# Fitting a helical minibinder to XBAT32_33

An exposed hydrophobic patch bordered by charges poses a double problem: a binder must cover the nonpolar side chains while leaving their polar neighbors access to water or a partner. The target here was XBAT32_33 from Mytilus, possibly a single domain of that protein.

Target sequence: MEEAMKTACINGETEIVEIFLDKIDITFLGVNTYMNISCQKGWDEIVSLLLERVDHSLFDFTAAMNEACRCGEADVVELLIQKVNRENFNFDTAIVEACKSHLNENLVLILLQYINRSTSDIEAVSGKAYDYGWRRVSSRLKRMIYNDISK

Starting binder: MKKSEKKLLELAIERVINKNRMSEEELKELEEEFEKLYKEYGGKISPFIQFIIFFLMKYYAENR

The two are predicted to dock like this:
Amino acid sequence: MEEAMKTACINGETEIVEIFLDKIDITFLGVNTYMNISCQKGWDEIVSLLLERVDHSLFDFTAAMNEACRCGEADVVELLIQKVNRENFNFDTAIVEACKSHLNENLVLILLQYINRSTSDIEAVSGKAYDYGWRRVSSRLKRMIYNDISK
Amino acid sequence: MKKSEKKLLELAIERVINKNRMSEEELKELEEEFEKLYKEYGGKISPFIQFIIFFLMKYYAENR
């Protein structure tokens, strides 16, 4: 059962995933596996379907966001931010994963909008962005500390 | 997805979920329906759908 659902998610087979969701209580089948694979692969329709049909409290959205960021899937990241309460994400780890992978510069720029002094360790994030070769991003983050650019 | 592929996949799923929830008579009827349709359409469905059904059949056999 789990292998069949996992395979459908890997291959982006939205109709098969929907049949499983209609027939099976998948809450006992490791729903985070299906969410994480769909985020990794950029299957927006499957991510949407899981968010519609599965209780959000069952998901580890920090992990899901990190997987989408690690794989450069900006459309999935935007979908998650749109549909899920933002307190469920760690934008510090998300932007670091996007920086580390180097797959999607626009994704890094999108995530910068959610970094702020009240919720982020900006010095740590800036240091990691610098270490991964994102010098302009690191400099922008440092300016947030000293002159409150987010105003 | 073709109607035959969808029906065969739905029966494969129903066999798994109902294996321990049906009477012996009800389960036998479900198994006969699946076997009949699999014989008729199993070689005519897409390779990917057949692969999914293979996993469900393997799971069914292992959880007897």

The largely helical site offered nonpolar A4, A8, I16, I19 and F20, with M1 and I24 in loops. Around them lay polar T7 and N11, acidic E3, E13, E15 and D22, and basic K23. The 64-residue binder faced this surface with helices 1 and 3.

Every structure and binding effect described here was predicted computationally, and none was measured. Each round made substitutions in the template, the best binder up to that point.

## Round 1: I13D, F48Y

Binder I13, in helix 1, lay against target F20, K23 and I24, while F48, in helix 3, covered target T7, N11, E13 and I16. Introducing I13D and F48Y brought a large decline in predicted binding. No reliable complex emerged, and the template stood. Burying aspartate beside a phenyl ring would be costly, although the tyrosine could also have contributed.

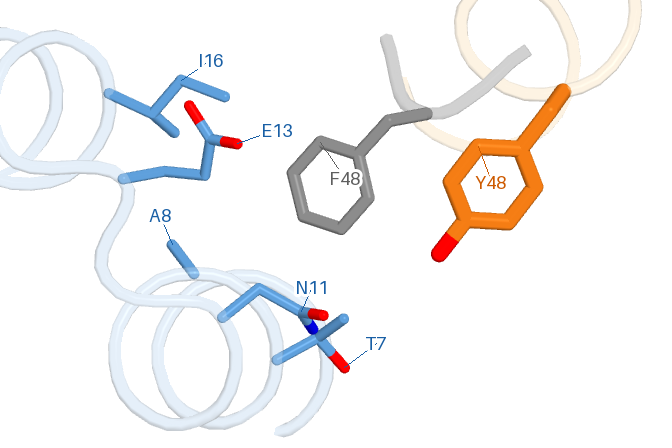
Binder F48Y, overlaid on the template's pose, near target T7, A8, N11, E13 and I16, with the old side chain gray, the new one orange and target residues blue. These views use one predicted model apiece and draw its polar contacts as dashes; the text goes by what most predictions agree on, which may be fewer bonds.

## Round 2: V16K, F48A

Binder V16 touched target M1, and F48 again spanned target T7 to I16. With V16K and F48A in place, the binder was predicted to bind far worse, and both were discarded. Its placement was uncertain, but adding charge at one nonpolar contact and removing a ring from another plausibly weakened both.

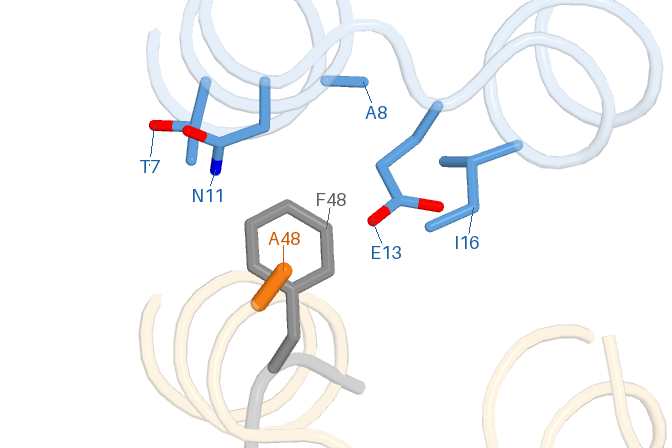
Binder F48A beside target T7, A8, N11, E13 and I16.

## Round 3: M1Q, I17V, F48L, I52L

Binder M1 held target E15 through packing and a backbone hydrogen bond, and I17 grazed target M1, K23 and I24. F48 and I52 shared target T7, with I52 also reaching target A4. Modelling M1Q, I17V, F48L and I52L suggested much poorer binding, so the template remained. These were mostly conservative changes, and without a dependable pose the loss went unexplained.

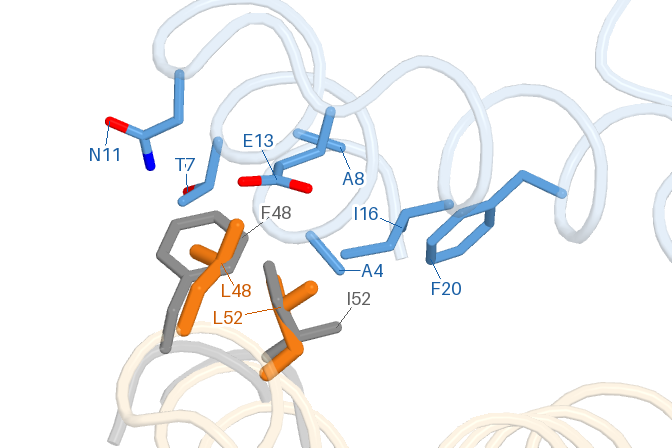
Binder F48L and I52L among target A4, T7, A8, N11, E13, I16 and F20.

## Round 4: K6R, F48V

Binder K6 rested on target I19, and F48 on target T7, N11, E13 and I16. The K6R, F48V variant was expected to bind more tightly and became the template. R6 kept target I19 and added a salt bridge to target E15. V48 retained only target N11 and E13, while binder I52 gained target A8 and I16. The smaller valine may have let I52 settle closer, though its effect could not be separated from the arginine's.

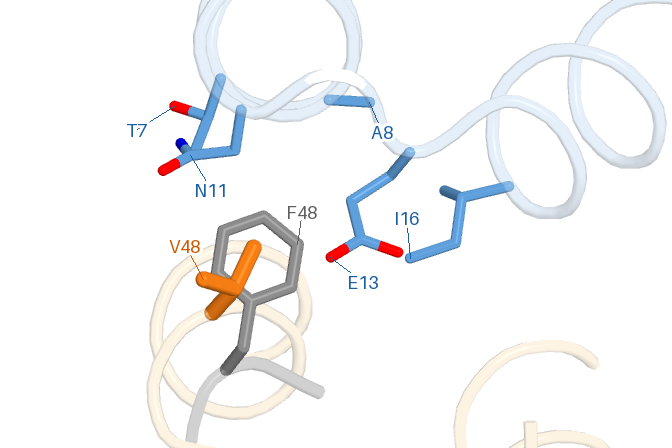
Binder F48V beside target T7, A8, N11, E13 and I16.

## Round 5: E10Y, F51R

Binder E10 leaned on target K23, and F51 only brushed target T7. For E10Y with F51R, the computed verdict was roughly neutral, and the template was kept. Y10 reached target I19 and K23, and R51 met target T7, but binder R6 lost target I19. The gains and the loss may have cancelled.

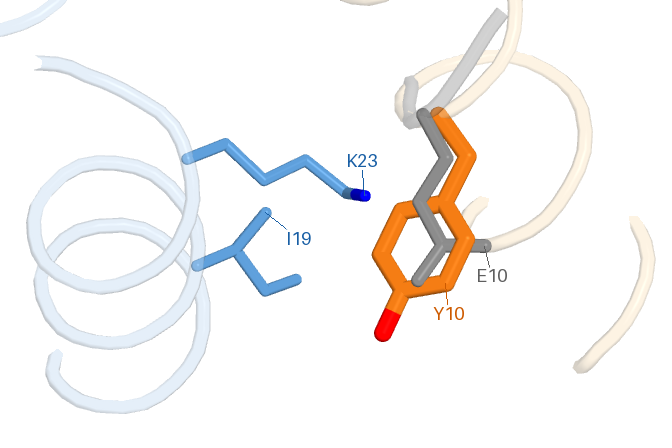
Binder E10Y beside target I19 and K23.

## Round 6: M1K, I13D, V48H, I52L

Binder M1 touched target E15 and I16, I13 touched target F20, K23 and I24, and V48 touched target N11 and E13. I52 now spanned target A4, T7, A8, I16 and F20. Carrying M1K, I13D, V48H and I52L, the binder was severely impaired in predicted binding and was dropped. It had no trustworthy pose. I13D and I52L had each accompanied such a result before, casting suspicion on both without isolating either.

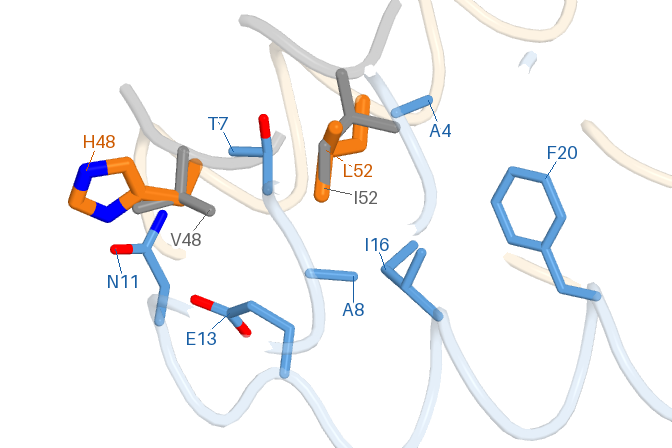
Binder I52L and V48H among target A4, T7, A8, N11, E13, I16 and F20.

## Round 7: M1L, R6A, F55Y, L56M

Binder M1 and R6 both engaged target E15, F55 covered target E3 and A4, and L56 met target M1, A4 and F20. Introducing M1L, R6A, F55Y and L56M caused a steep fall in predicted binding, leaving the template unchanged. L1 and Y55 preserved their contacts. However, A6 lost the salt bridge and target I19, M56 lost target A4, and binder E10 left target K23. The combined losses probably explained the decline.

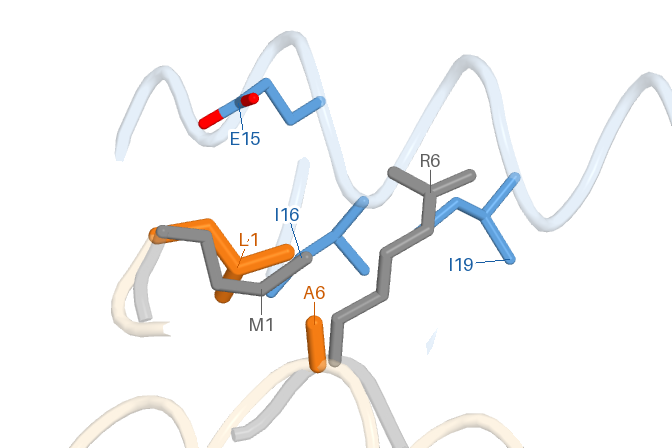
Binder M1L and R6A beside target E15, I16 and I19.

## Round 8: I49L, F51A

In helix 3, binder I49 contacted target I16, and F51 skimmed target T7. With I49L and F51A in place, the binder was predicted to bind better and became the template. L49 only grazed target I16 and A51 made no lasting contact, while binder L9 gained target I19. These contacts explained little, but both leucine and alanine favor helices more than the residues they replaced, which may have helped.

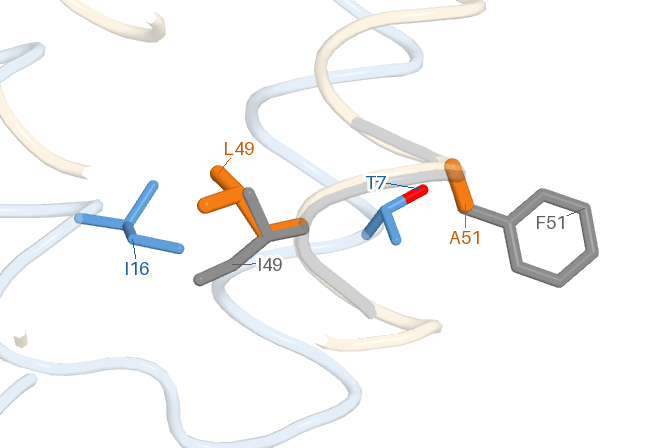
Binder I49L and F51A near target T7 and I16.

## Round 9: R6K, L9I, E14K, F55W

Binder R6 and E14 formed salt bridges with target E15 and K23, respectively. L9 covered target I16 and I19, and F55 covered target E3 and A4. Modelling R6K, L9I, E14K and F55W suggested poorer binding, and none was retained. Both bridges vanished, I9 lost target I19, binder I52 lost target F20, and W55 found no new partner. Some new packing elsewhere apparently could not compensate, and K14 may also have repelled target K23.

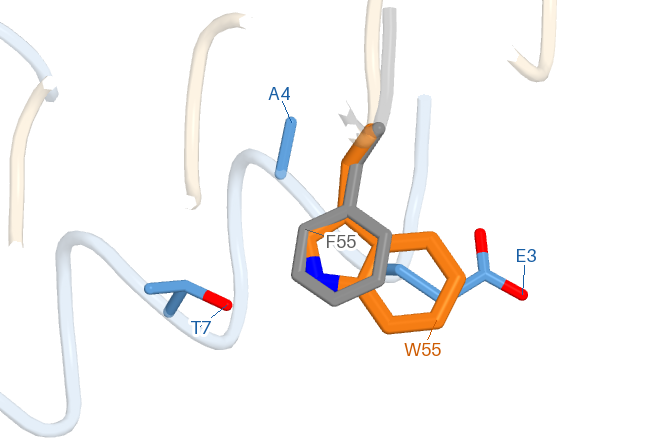
Binder F55W beside target E3, A4 and T7.

## Round 10: I13V, V48Y

Binder I13 sat on target F20 and K23, and V48 on target N11 and E13. The I13V, V48Y variant was expected to bind much less tightly and was set aside. V13 kept its partners and added target I24, whereas Y48 lost target E13. The ring may have fitted poorly, but these modest contact changes hardly accounted for so large a drop.

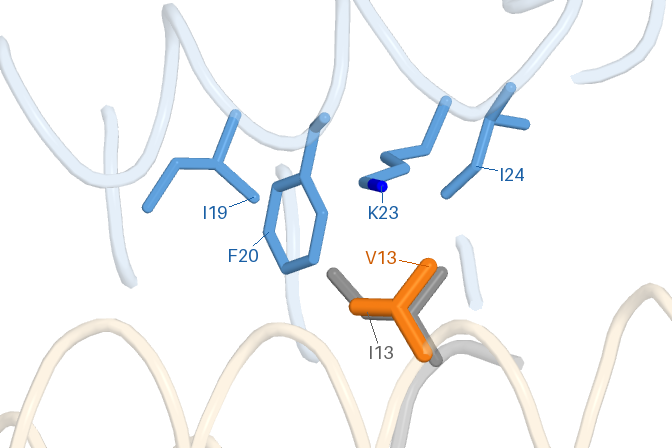
Binder I13V beside target I19, F20, K23 and I24.

## Round 11: I52K, Y59W

Binder I52 nestled among target T7, A8, I16 and F20, while Y59 touched target M1. For I52K with Y59W, the computed verdict was a heavy loss, so the template stayed. No convincing pose was found. Burying lysine in this mostly nonpolar spot was a likely cause, though tryptophan's bulk could not be excluded.

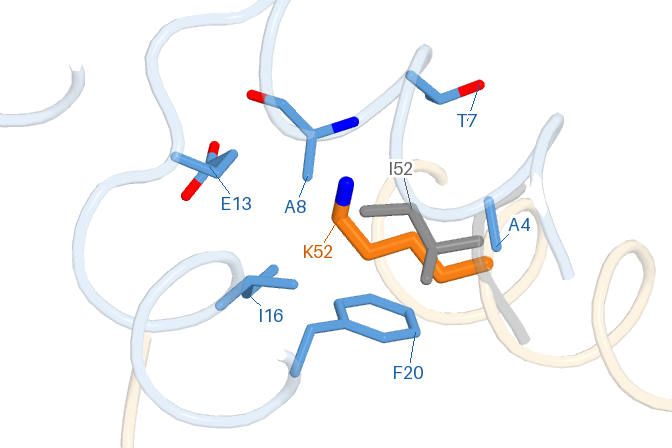
Binder I52K, overlaid on the template's pose, among target A4, T7, A8, E13, I16 and F20.

## Round 12: L9P, E10A, L49V, L56M

Binder L9 covered target I16 and I19, E10 touched target K23, L49 grazed target I16, and L56 met target M1, A4 and F20. Carrying L9P, E10A, L49V and L56M, the binder was greatly impaired in predicted binding and was discarded. The complex could not be placed reliably. Proline lacks a backbone amide hydrogen and may have disrupted helix 1.

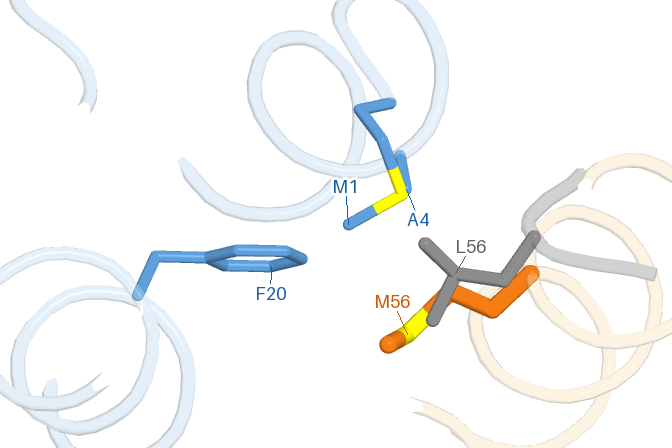
Binder L56M beside target M1, A4 and F20.

## Round 13: E14S, V16S

Binder E14 paired with target K23, and V16 lay against target M1. Introducing E14S and V16S lowered predicted binding, and the template held. S14 had no stable partner, and S16 scarcely reached the methionine. Serine was presumably a poor stand-in for either a charge or a nonpolar surface.

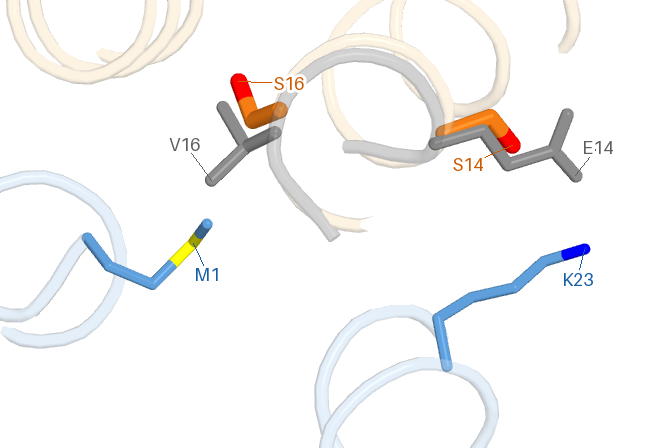
Binder V16S and E14S near target M1 and K23.

## Round 14: R6D, L9R, E10I, F55Y

Binder R6 bridged to target E15, L9 covered target I16 and I19, E10 touched target K23, and F55 met target E3 and A4. With R6D, L9R, E10I and F55Y in place, predicted binding was far worse, and the variant was dropped. No credible pose remained. D6 could have repelled target E15, while R9 would have brought charge onto two isoleucines.

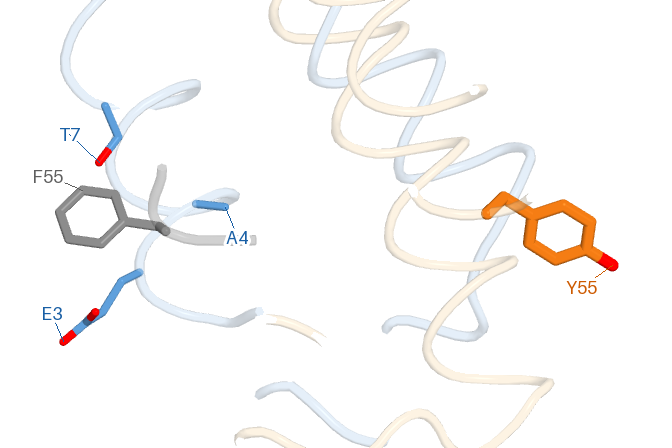
Binder F55Y, overlaid on the template's pose, beside target E3, A4 and T7.

## Round 15: I13V, E14Q, I17M, Y59E

Binder I13 touched target F20 and K23, and E14 bridged to that same lysine. I17 grazed target M1, K23 and I24, and Y59 rested on target M1. Modelling I13V, E14Q, I17M and Y59E suggested poorer binding, so the template was kept. V13 and M17 both reached target I24, and E59 hydrogen-bonded to the backbone of target M1. Neutral Q14 barely met target K23, and the missing salt bridge may have outweighed those additions.

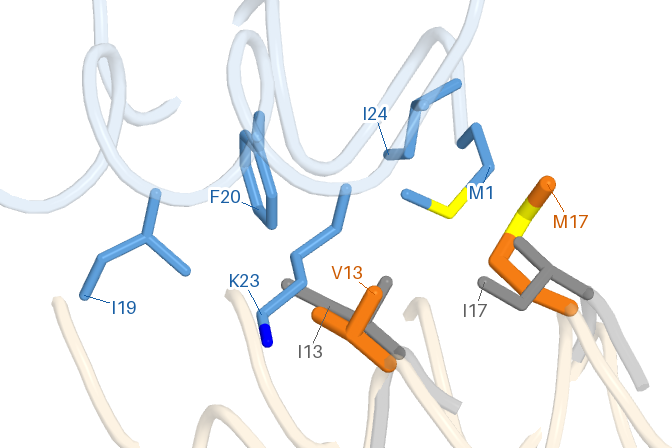
Binder I13V and I17M near target M1, I19, F20, K23 and I24.

## Round 16: E14D, A51Q, F55Q, Y59E

Binder E14 paired with target K23, A51 had no regular partner, F55 covered target E3 and A4, and Y59 touched target M1. The E14D, A51Q, F55Q, Y59E variant was expected to bind more tightly and became the template. D14 preserved the salt bridge, and Q51 reached target T7. Q55 kept the old packing and hydrogen-bonded to target T7, while E59 bonded to the backbone of target M1. Polar side chains apparently suited this edge, although no substitution could claim the gain alone.

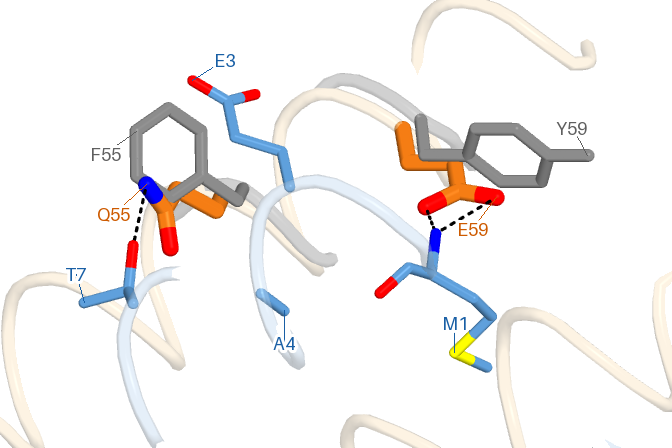
Binder F55Q and Y59E beside target M1, E3, A4 and T7.

## Round 17: M1Y, I13L, V48W, Q55L

Binder M1 touched target E15 and I19, I13 met target M1, F20 and K23, V48 met target N11 and E13, and Q55 hydrogen-bonded to target T7. For M1Y, I13L, V48W and Q55L, the computed verdict was a large loss, and the template stood. Y1 added a hydrogen bond to target E13, and L13 and W48 kept their partners. L55 could not bond to target T7, and binder L56 lost target M1. Those losses, perhaps with crowding by tryptophan, may have driven the decline.

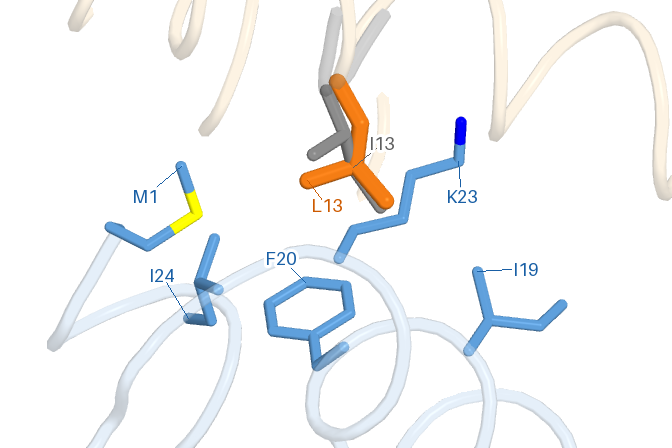
Binder I13L near target M1, I19, F20, K23 and I24.

## What the predictions favored

The best design came from round 16 and carried K6R, E14D, F48V, I49L, F51Q, F55Q and Y59E. It had a confidently modelled interface and was predicted to bind far better than the starting binder.

Final binder: MKKSERKLLELAIDRVINKNRMSEEELKELEEEFEKLYKEYGGKISPVLQQIIFQLMKEYAENR

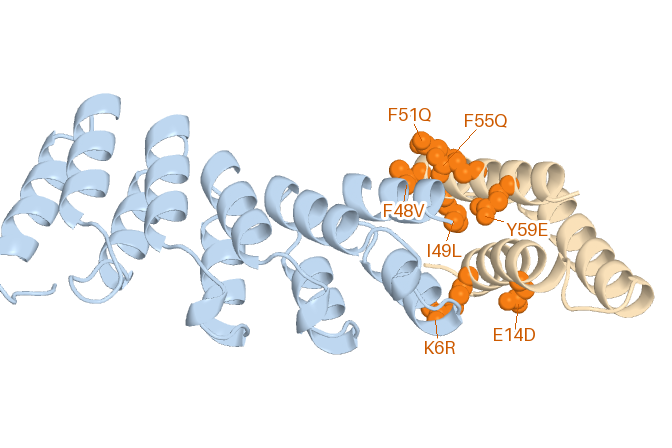
The final complex, with the target pale blue, the binder pale orange and side chains that differ from the start as orange spheres.

Because substitutions always came in groups, the preferences at single positions remained inferences. The predictions favored a nonpolar center, with binder L9, I13, V16, I52 and L56 covering target M1, A4, A8, I16, I19 and F20. Beside it, they favored compact valine at binder position 48 and complementary charges: arginine at 6 for target E15, and an acid at 14 for target K23. Along helix 3, they favored binder Q51 and Q55 beside target T7, and E59 at the backbone of target M1.

The changes to avoid, on these predictions, were charges in the nonpolar center, proline in helix 1 and the loss of either salt bridge. Rings in place of binder V48, and even leucine in place of I52, also appeared only in variants predicted to bind far worse.